# Side-chain edits at the interface of a minibinder and a bacterial HEAT repeat protein

The starting design is a 67-residue minibinder of three helices, set against a bacterial HEAT repeat domain-containing protein, of which the sequence here may be a single domain. All structures and binding outcomes described here come from computational prediction, not from measurement.

Target: MLTFFCPACWKDFREDLAQCPHCGLDIREFLKTTDFVDKLILALGHPEEETAIRAAWLLGKLREPRAVEPLRRLLAETRDVYLAGEAVAALGKIGTAEARSVLKAQAAHPAQMVREEVQRTLSRREAEEREASCRG

Starting design: MSRSFRRFIEILWQLMGGLDPDEFAKKVDKILFDDDDDDDDDDFWSEYFKKRMREEVKKLVEEVKNQ

In silico complex, binder last:
Amino acid sequence: MLTFFCPACWKDFREDLAQCPHCGLDIREFLKTTDFVDKLILALGHPEEETAIRAAWLLGKLREPRAVEPLRRLLAETRDVYLAGEAVAALGKIGTAEARSVLKAQAAHPAQMVREEVQRTLSRREAEEREASCRG
Amino acid sequence: MSRSFRRFIEILWQLMGGLDPDEFAKKVDKILFDDDDDDDDDDFWSEYFKKRMREEVKKLVEEVKNQ
């Protein structure tokens, strides 16, 4: 049995509703007119941390620059070290100048696990850049 | 948890506009196995996520087709 969701408040329903009865969003119109990546970015705020982690992972896989600022905000707000770690990894995969700036700022993150992930991510990107330079 | 992967696949399907199940499966497979940087992303956990997503997509496609 399929479950349907409001992409603004993440309440789920057994029916494909046109409008969210909880928050009032016109779900059908929103899904029709909003870009997939922008909708995936909203899932970073999903109340279930495992869903947010998978959204962050996928945004990194897609190398989506639009996710950089949302991932920065997520890192500033979350208390879940695993979600923060995935956000760091995603920023490393995105690899833009803005993403690298955000990563460097996270070197002072209060959680040691996050700081270690930042260092590992920055070191991996530096090694890849040296390799690409040698080929080129 | 297997149910959280299923939930994520249902979310993706809805966010992609509720595509035909076979089209949805092709799009997800392309995202997961577009190999621009597969060498950079070959650790055990990334391979686990890709495997679990593919399994849950297959289950969703079968359920939709069996209605």
């Amino acid at each position: 049995m399929l479950t349907f969701f409001c992409p603004a408040c993440w309440k789920d329903f057994r029916e494909d509703l046109a409008q969210c009865p909880h928050c009032g969003l016109d779900i059908r119109e929103f899904l029709k007119t909003t870009d997939f990546v922008d909708k995936l970015i909203l899932a970073l705020g999903h109340p279930e941390e495992e869903t947010a982690i998978r959204a962050a992972w996928l945004l990194g896989k897609l190398r989506e620059p639009r996710a950089v600022e949302p991932l920065r905000r997520l890192l500033a707000e979350t208390r879940d070290v695993y979600l923060a770690g995935e956000a760091v990894a995603a920023l490393g995969k995105i690899g833009t100048a803005e993403a690298r700036s955000v990563l460097k700022a996270q070197a002072a993150h209060p959680a040691q696990m996050v700081r270690e992930e930042v260092q590992r991510t920055l070191s991996r990107r530096e090694a890849e850049e040296r390799e690409a330079s040698c080929r080129g | 948890m297997s149910r959280s992967f299923r939930r994520f696949i249902e979310i993706l399907w809805q966010l992609m506009g509720g595509l035909d199940p076979d089209e949805f499966a092709k799009k997800v497979d392309k995202i997961l196995f577009d190999d621009d940087d597969d060498d950079d992303d070959d650790d055990f956990w990334s391979e686990y996520f890709k495997k679990r997503m593919r399994e849950e997509v297959k289950k969703l496609v079968e359920e939709v087709k069996n209605q």

The binder's first helix supplies most of the interface. Its F8 lies against target L40, R54, A55 and L58, while its I11 and Q14 meet the strands around target F5. The second helix touches target W57 and L62, an aspartate-rich loop pairs with target K61 and R63, and the third helix reaches target W57 and L2. Each mutant is made from, and compared with, the best design so far.

## F5→A, F33→T and D41→N

Binder F5 rests on target R54, binder F33 has no stable partner, and binder D41 forms a salt bridge with target K61. Replacing them leaves predicted binding essentially unchanged, and the starting design stays. A5 only grazes target R54, and T33 and N41 make no lasting contact, which suggests that the rings and this salt bridge are dispensable.

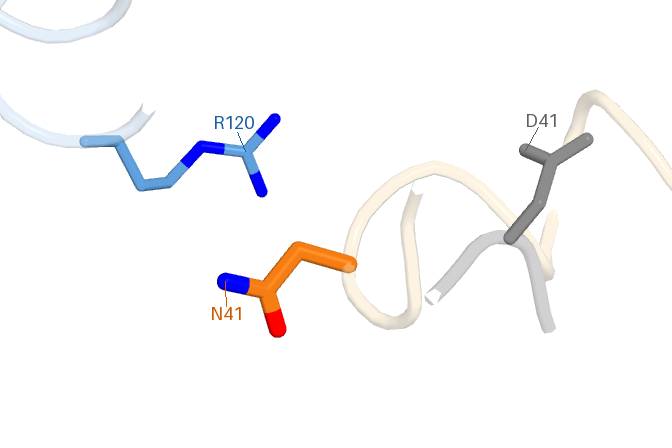
D41→N near target R120, with the old binder laid onto the new pose, the old side chain gray, the new one orange and the target blue. Dashes in these pictures mark polar contacts in a single prediction; the text counts only contacts that most of the models share.

## I11→W and Q14→W

In the first helix, I11 contacts target F5 and W10, while Q14 contacts target F4, F5 and L31. The double tryptophan mutant is predicted to bind far more weakly and is discarded. W14 keeps glutamine's hydrogen bond to the target F5 backbone, but W11 leaves target W10 for L40, A43 and T51, and binder R7 and F8 lose some packing. The added bulk probably disturbs the seating of the helix.

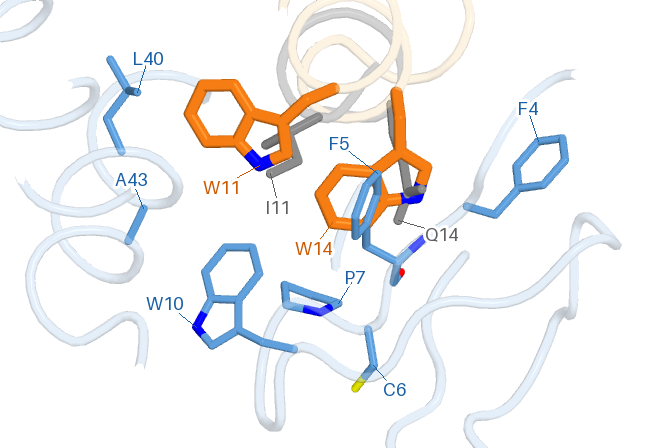
I11→W and Q14→W among target F4, F5, P7, W10, L40 and A43.

## L15→F, G17→P and D35→H

Binder L15 ends the first helix against target F36 and K39, whereas loop residues G17 and D35 lack stable contacts. Together the edits are predicted to improve binding, and all are carried forward. F15 keeps leucine's partners and adds target L31 and L40, P17 brushes the nearby surface, and H35 lies against target R63. Fuller hydrophobic coverage and the new loop contact may both contribute.

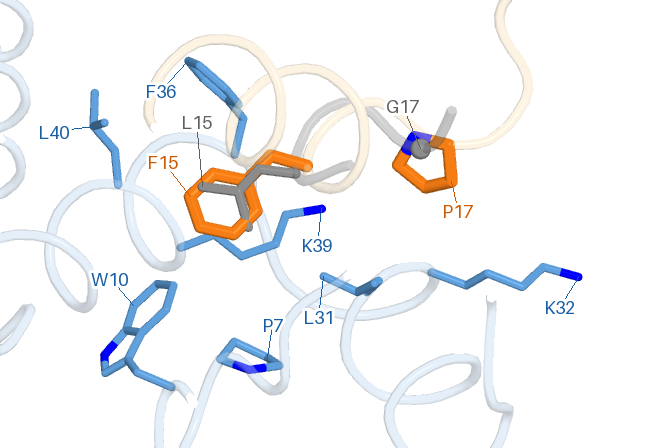
L15→F and G17→P beside target L31, K32, F36, K39 and L40.

## F5→Q and F8→Y

Both binder phenylalanines touch target R54, and F8 also covers target L40, A55 and L58. This mutant underperforms in silico and is dropped. Q5 still meets target R54, and Y8 hydrogen-bonds to that residue's backbone but gives up the other partners. A hydroxyl may be poorly suited to this nonpolar patch, although Q5 could share the blame.

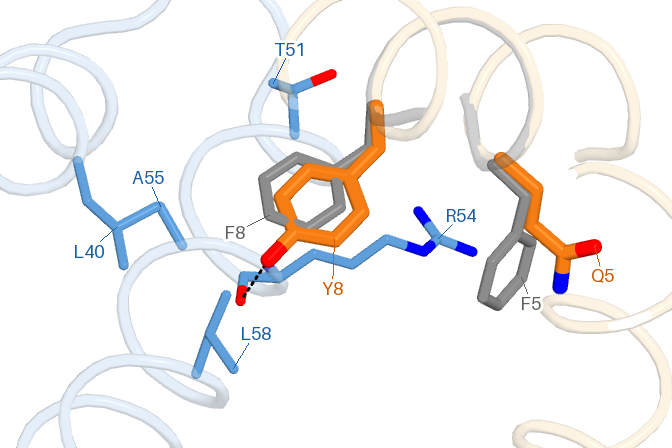
F8→Y and F5→Q with target L40, T51, R54, A55 and L58.

## F8→V and S46→D

Binder F8 occupies the same patch, and S46, in the third helix, hydrogen-bonds to target W57. Predicted binding holds level, so neither edit is kept. The smaller V8 reaches only target T51 and R54, while D46 retains the hydrogen bond and adds salt bridges to target K61 and K93. Charge pairing may offset lost packing, or the ring may simply not be essential.

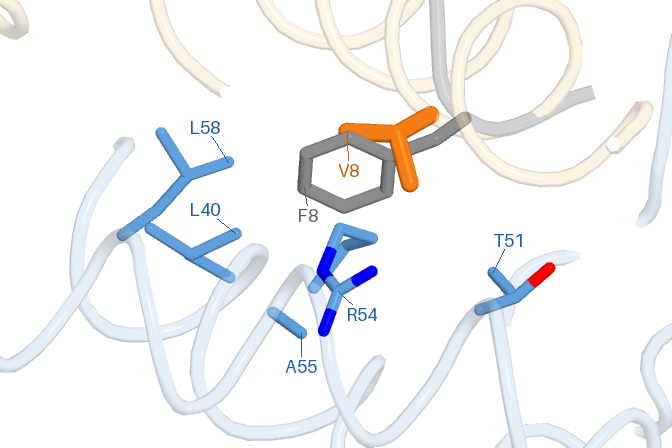
F8→V facing target L40, T51, R54, A55 and L58.

## D34→A and W45→H

Neither D34 in the binder's loop nor W45 in its third helix has a steady partner on the target. The mutant outperforms the best design so far in silico and takes its place. The A34 backbone now hydrogen-bonds to target K61, H45 bonds to target E86, and binder D36 pairs with target K61. Binder M53 also settles onto target R54 and W57, suggesting that the edits jointly let this region sit closer.

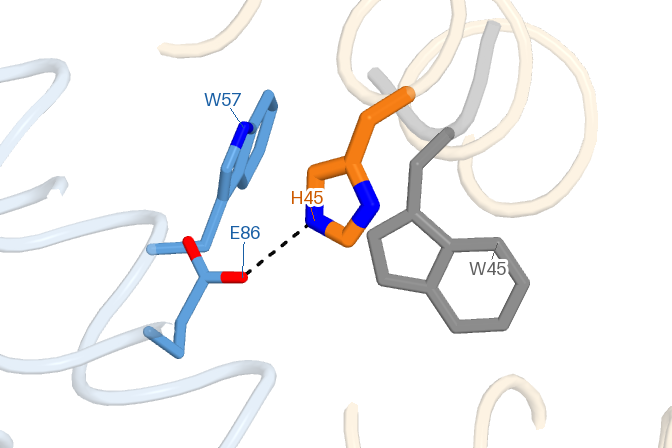
W45→H beside target W57 and E86.

## F5→Y and F33→V

Binder F5 leans on target R54, and F33, in the second helix, grazes target K61. The pair makes no appreciable difference in silico and is not retained. Y5 adds a hydrogen bond to target R54 and V33 remains marginal, while binder H45 loses its bond to target E86. Gains and losses may cancel.

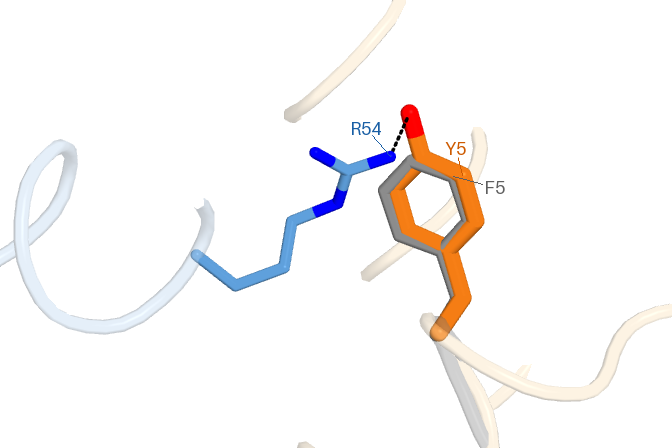
F5→Y against target R54.

## S4→N, F5→D and S46→F

Binder S4 and F5 touch target E50 and R54 respectively, and binder S46 hydrogen-bonds to target W57 and K93. These edits are predicted to impair binding and are set aside. N4 stays on target E50 and D5 forms a salt bridge with target R54. F46 lies on target W57 and K61 but cannot make serine's hydrogen bonds, and binder H45, F49 and M53 each lose contact with a partner. A displaced third helix is one plausible cause.

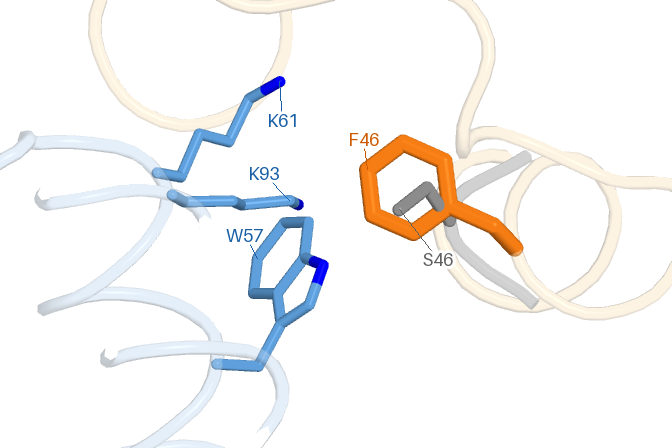
S46→F among target W57, K61 and K93.

## R7→H and L60→M

In the binder's first helix R7 pairs with target D12, and in its third L60 touches target L2. The mutant performs comparably in silico, and the best design so far stands. H7 trades the salt bridge for packing against target F5, and M60 keeps leucine's contact, so both positions appear tolerant.

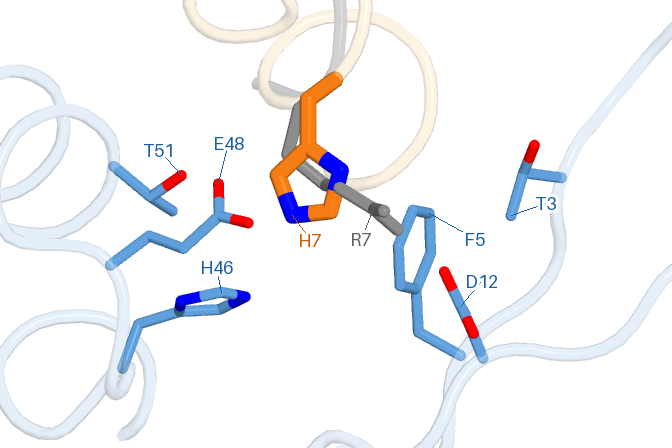
R7→H with target F5, D12, H46 and E48.

## F15→H and F49→M

Binder F15 now contacts target F5, L31, F36 and K39, while F49, in the third helix, contacts target I53, R54 and W57. Little changes in predicted binding, and the edits are not adopted. H15 holds target F36 and K39, including the backbone hydrogen bond to the latter, and M49 holds target R54 and W57. These surviving contacts may be the important ones.

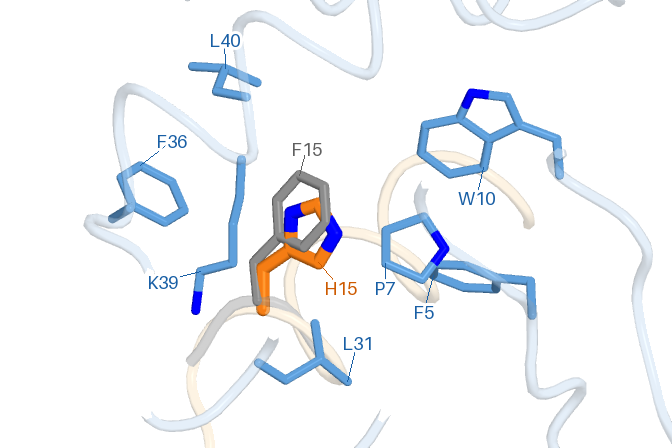
F15→H among target F5, L31, F36 and K39.

## R7→Q and E10→D

Binder R7 forms its salt bridge with target D12, and E10, a turn along, hydrogen-bonds to the backbone of target T3. The result is neutral in silico, and neither edit is carried forward. Q7 meets target F5 and bonds to target T51, while the shorter D10 keeps the backbone bond. Uncharged contacts can apparently stand in for the salt bridge.

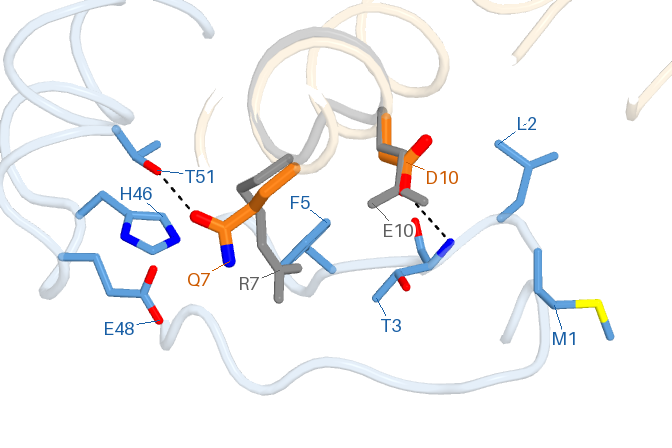
R7→Q and E10→D near target L2, T3, F5 and T51.

## L12→Y and H35→E

Binder L12 sits against target F36 and L58, and binder H35 against target R63. Binding is predicted to be severely impaired, and the mutant is rejected. Y12 keeps the same partners, but E35 finds none despite a charge complementary to arginine. The backbones of binder L32 and A34 also lose their hydrogen bonds to target K61. Crowding by tyrosine or release of the loop could be responsible.

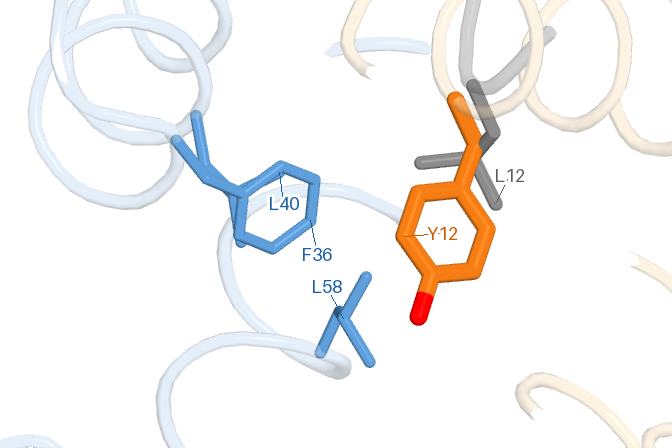
L12→Y beside target F36, L40 and L58.

## H35→T, D39→E and F49→L

In the binder's loop, H35 touches target R63 and D39 grazes target E128; binder F49 spans target I53, R54 and W57. The mutant is predicted to bind more weakly and is not kept. T35 and E39 make no stable contact, and binder A34 and D36 let go of target K61. L49 loses target I53, but so does M49 in an earlier neutral mutant, making the loop the likelier cause.

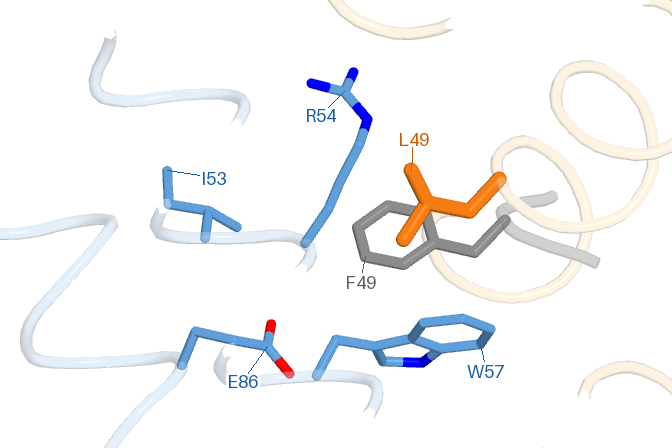
F49→L with target I53, R54, W57 and E86.

## I31→Y and F49→M

I31, in the binder's second helix, contacts target F36, L58 and L62, and binder F49 contacts target I53, R54 and W57. This mutant is predicted to bind more tightly and becomes the best design so far. Y31 lies on target F36 and L62, M49 lies on target R54 and W57, and binder S4 gains a hydrogen bond to target R54. Both edited residues lose a partner, so the contacts do not readily explain the gain.

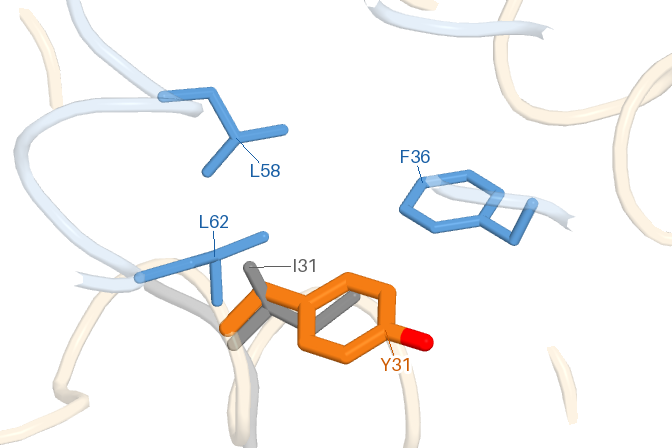
I31→Y against target F36, L58 and L62.

## S4→Q and A34→T

Binder S4 hydrogen-bonds to target E50 and R54, and the backbone of binder A34 to target K61. In silico the mutant underperforms, so both edits are discarded. Q4 still touches target E50 and T34 skims target K61, but those hydrogen bonds vanish, and binder H35 leaves target R63. Small side chains may permit the close approach these bonds require.

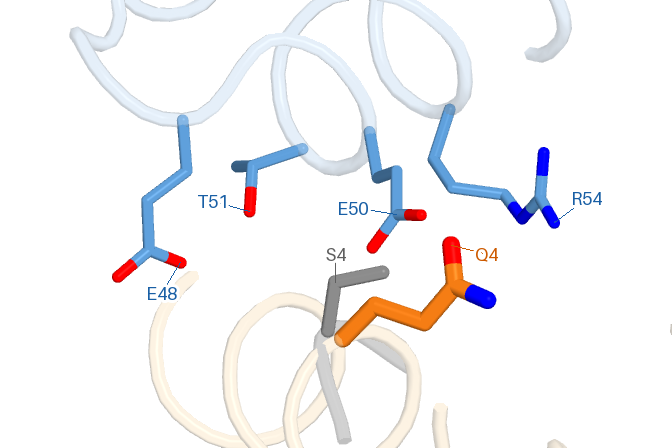
S4→Q near target E48, E50, T51 and R54.

## Y31→M and E63→I

Binder Y31 rests on target F36 and L62, while E63, late in the third helix, scarcely reaches target M1. Predicted binding is about the same, and the edits are left out. M31 adds target L58, and I63 meets target M1 and L2. Position 31 therefore seems not to need a ring, and the extra nonpolar contact brings no evident benefit.

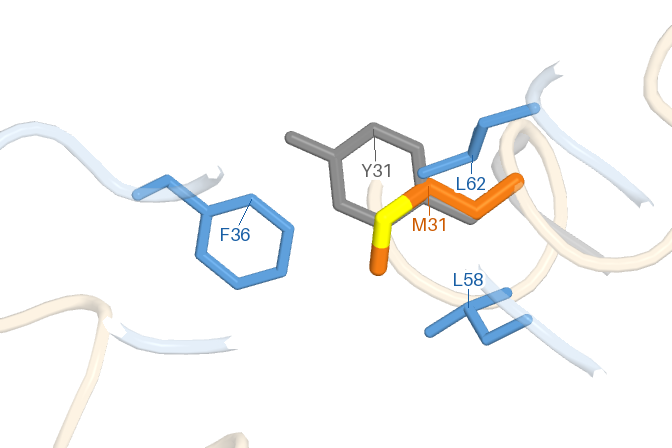
Y31→M against target F36, L58 and L62.

## D43→S, K50→M and E56→Q

Binder D43 and E56 have no stable target partners, and K50, in the third helix, lies on target W57 near the like-charged target K61. Neutralizing all three is predicted to impair binding, and the mutant is dropped. M50 keeps the tryptophan contact without the repulsion, and S43 and Q56 remain unengaged. These local contacts do not explain the decline, though binder A34 loses its bond to target K61.

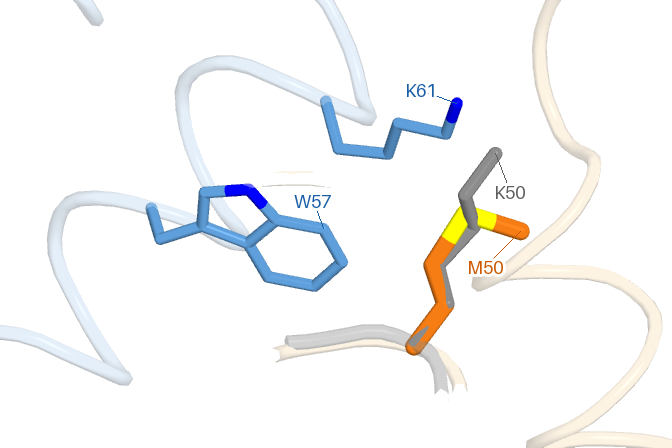
K50→M beside target W57 and K61.

## The combined edits

The best design overall carries L15→F, G17→P, I31→Y, D34→A, D35→H, W45→H and F49→M. It is predicted to bind far more tightly than the starting design, and its interface is modelled with confidence.

Final design: MSRSFRRFIEILWQFMPGLDPDEFAKKVDKYLFAHDDDDDDDDFHSEYMKKRMREEVKKLVEEVKNQ

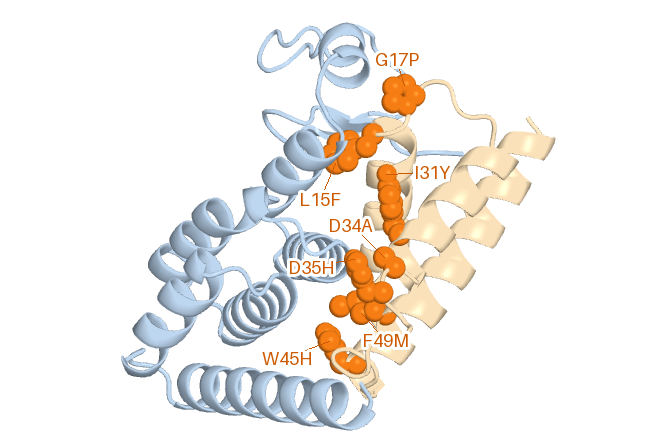
The final complex, with the target pale blue, the binder pale orange and side chains that differ from the start as orange spheres.

## What the target asks of a binder

Because every mutant combines edits, preferences at single positions remain inferences. The predictions favor a first helix with a hydrophobic face of F8, I11, L12 and F15, covering the target from F5 and W10 across F36 to L58. Beside that face, a small polar S4 bonds to target E50 and R54, and binder Q14 bonds to the target backbone. Binder positions 5 and 7 tolerate varied side chains.

The predictions also favor a loop held against target K61 and R63 by a small A34, H35 and neighboring aspartates; loss of the A34 backbone bond repeatedly accompanies weaker predicted binding. Tyrosine or methionine at binder position 31 suits target F36 and L62. In the third helix, the favored arrangement has hydrogen-bonding side chains at 45 and 46, facing target E86 and W57, with methionine at 49 on target R54 and W57.

The least favored combinations add bulk to the first helix: tryptophans at binder positions 11 and 14, or tyrosine at 12 with glutamate at 35. The predictions also disfavor mutants that put tyrosine at 8 or phenylalanine at 46, enlarge residue 4 or 34, replace H35, or strip the charges from 43, 50 and 56 together.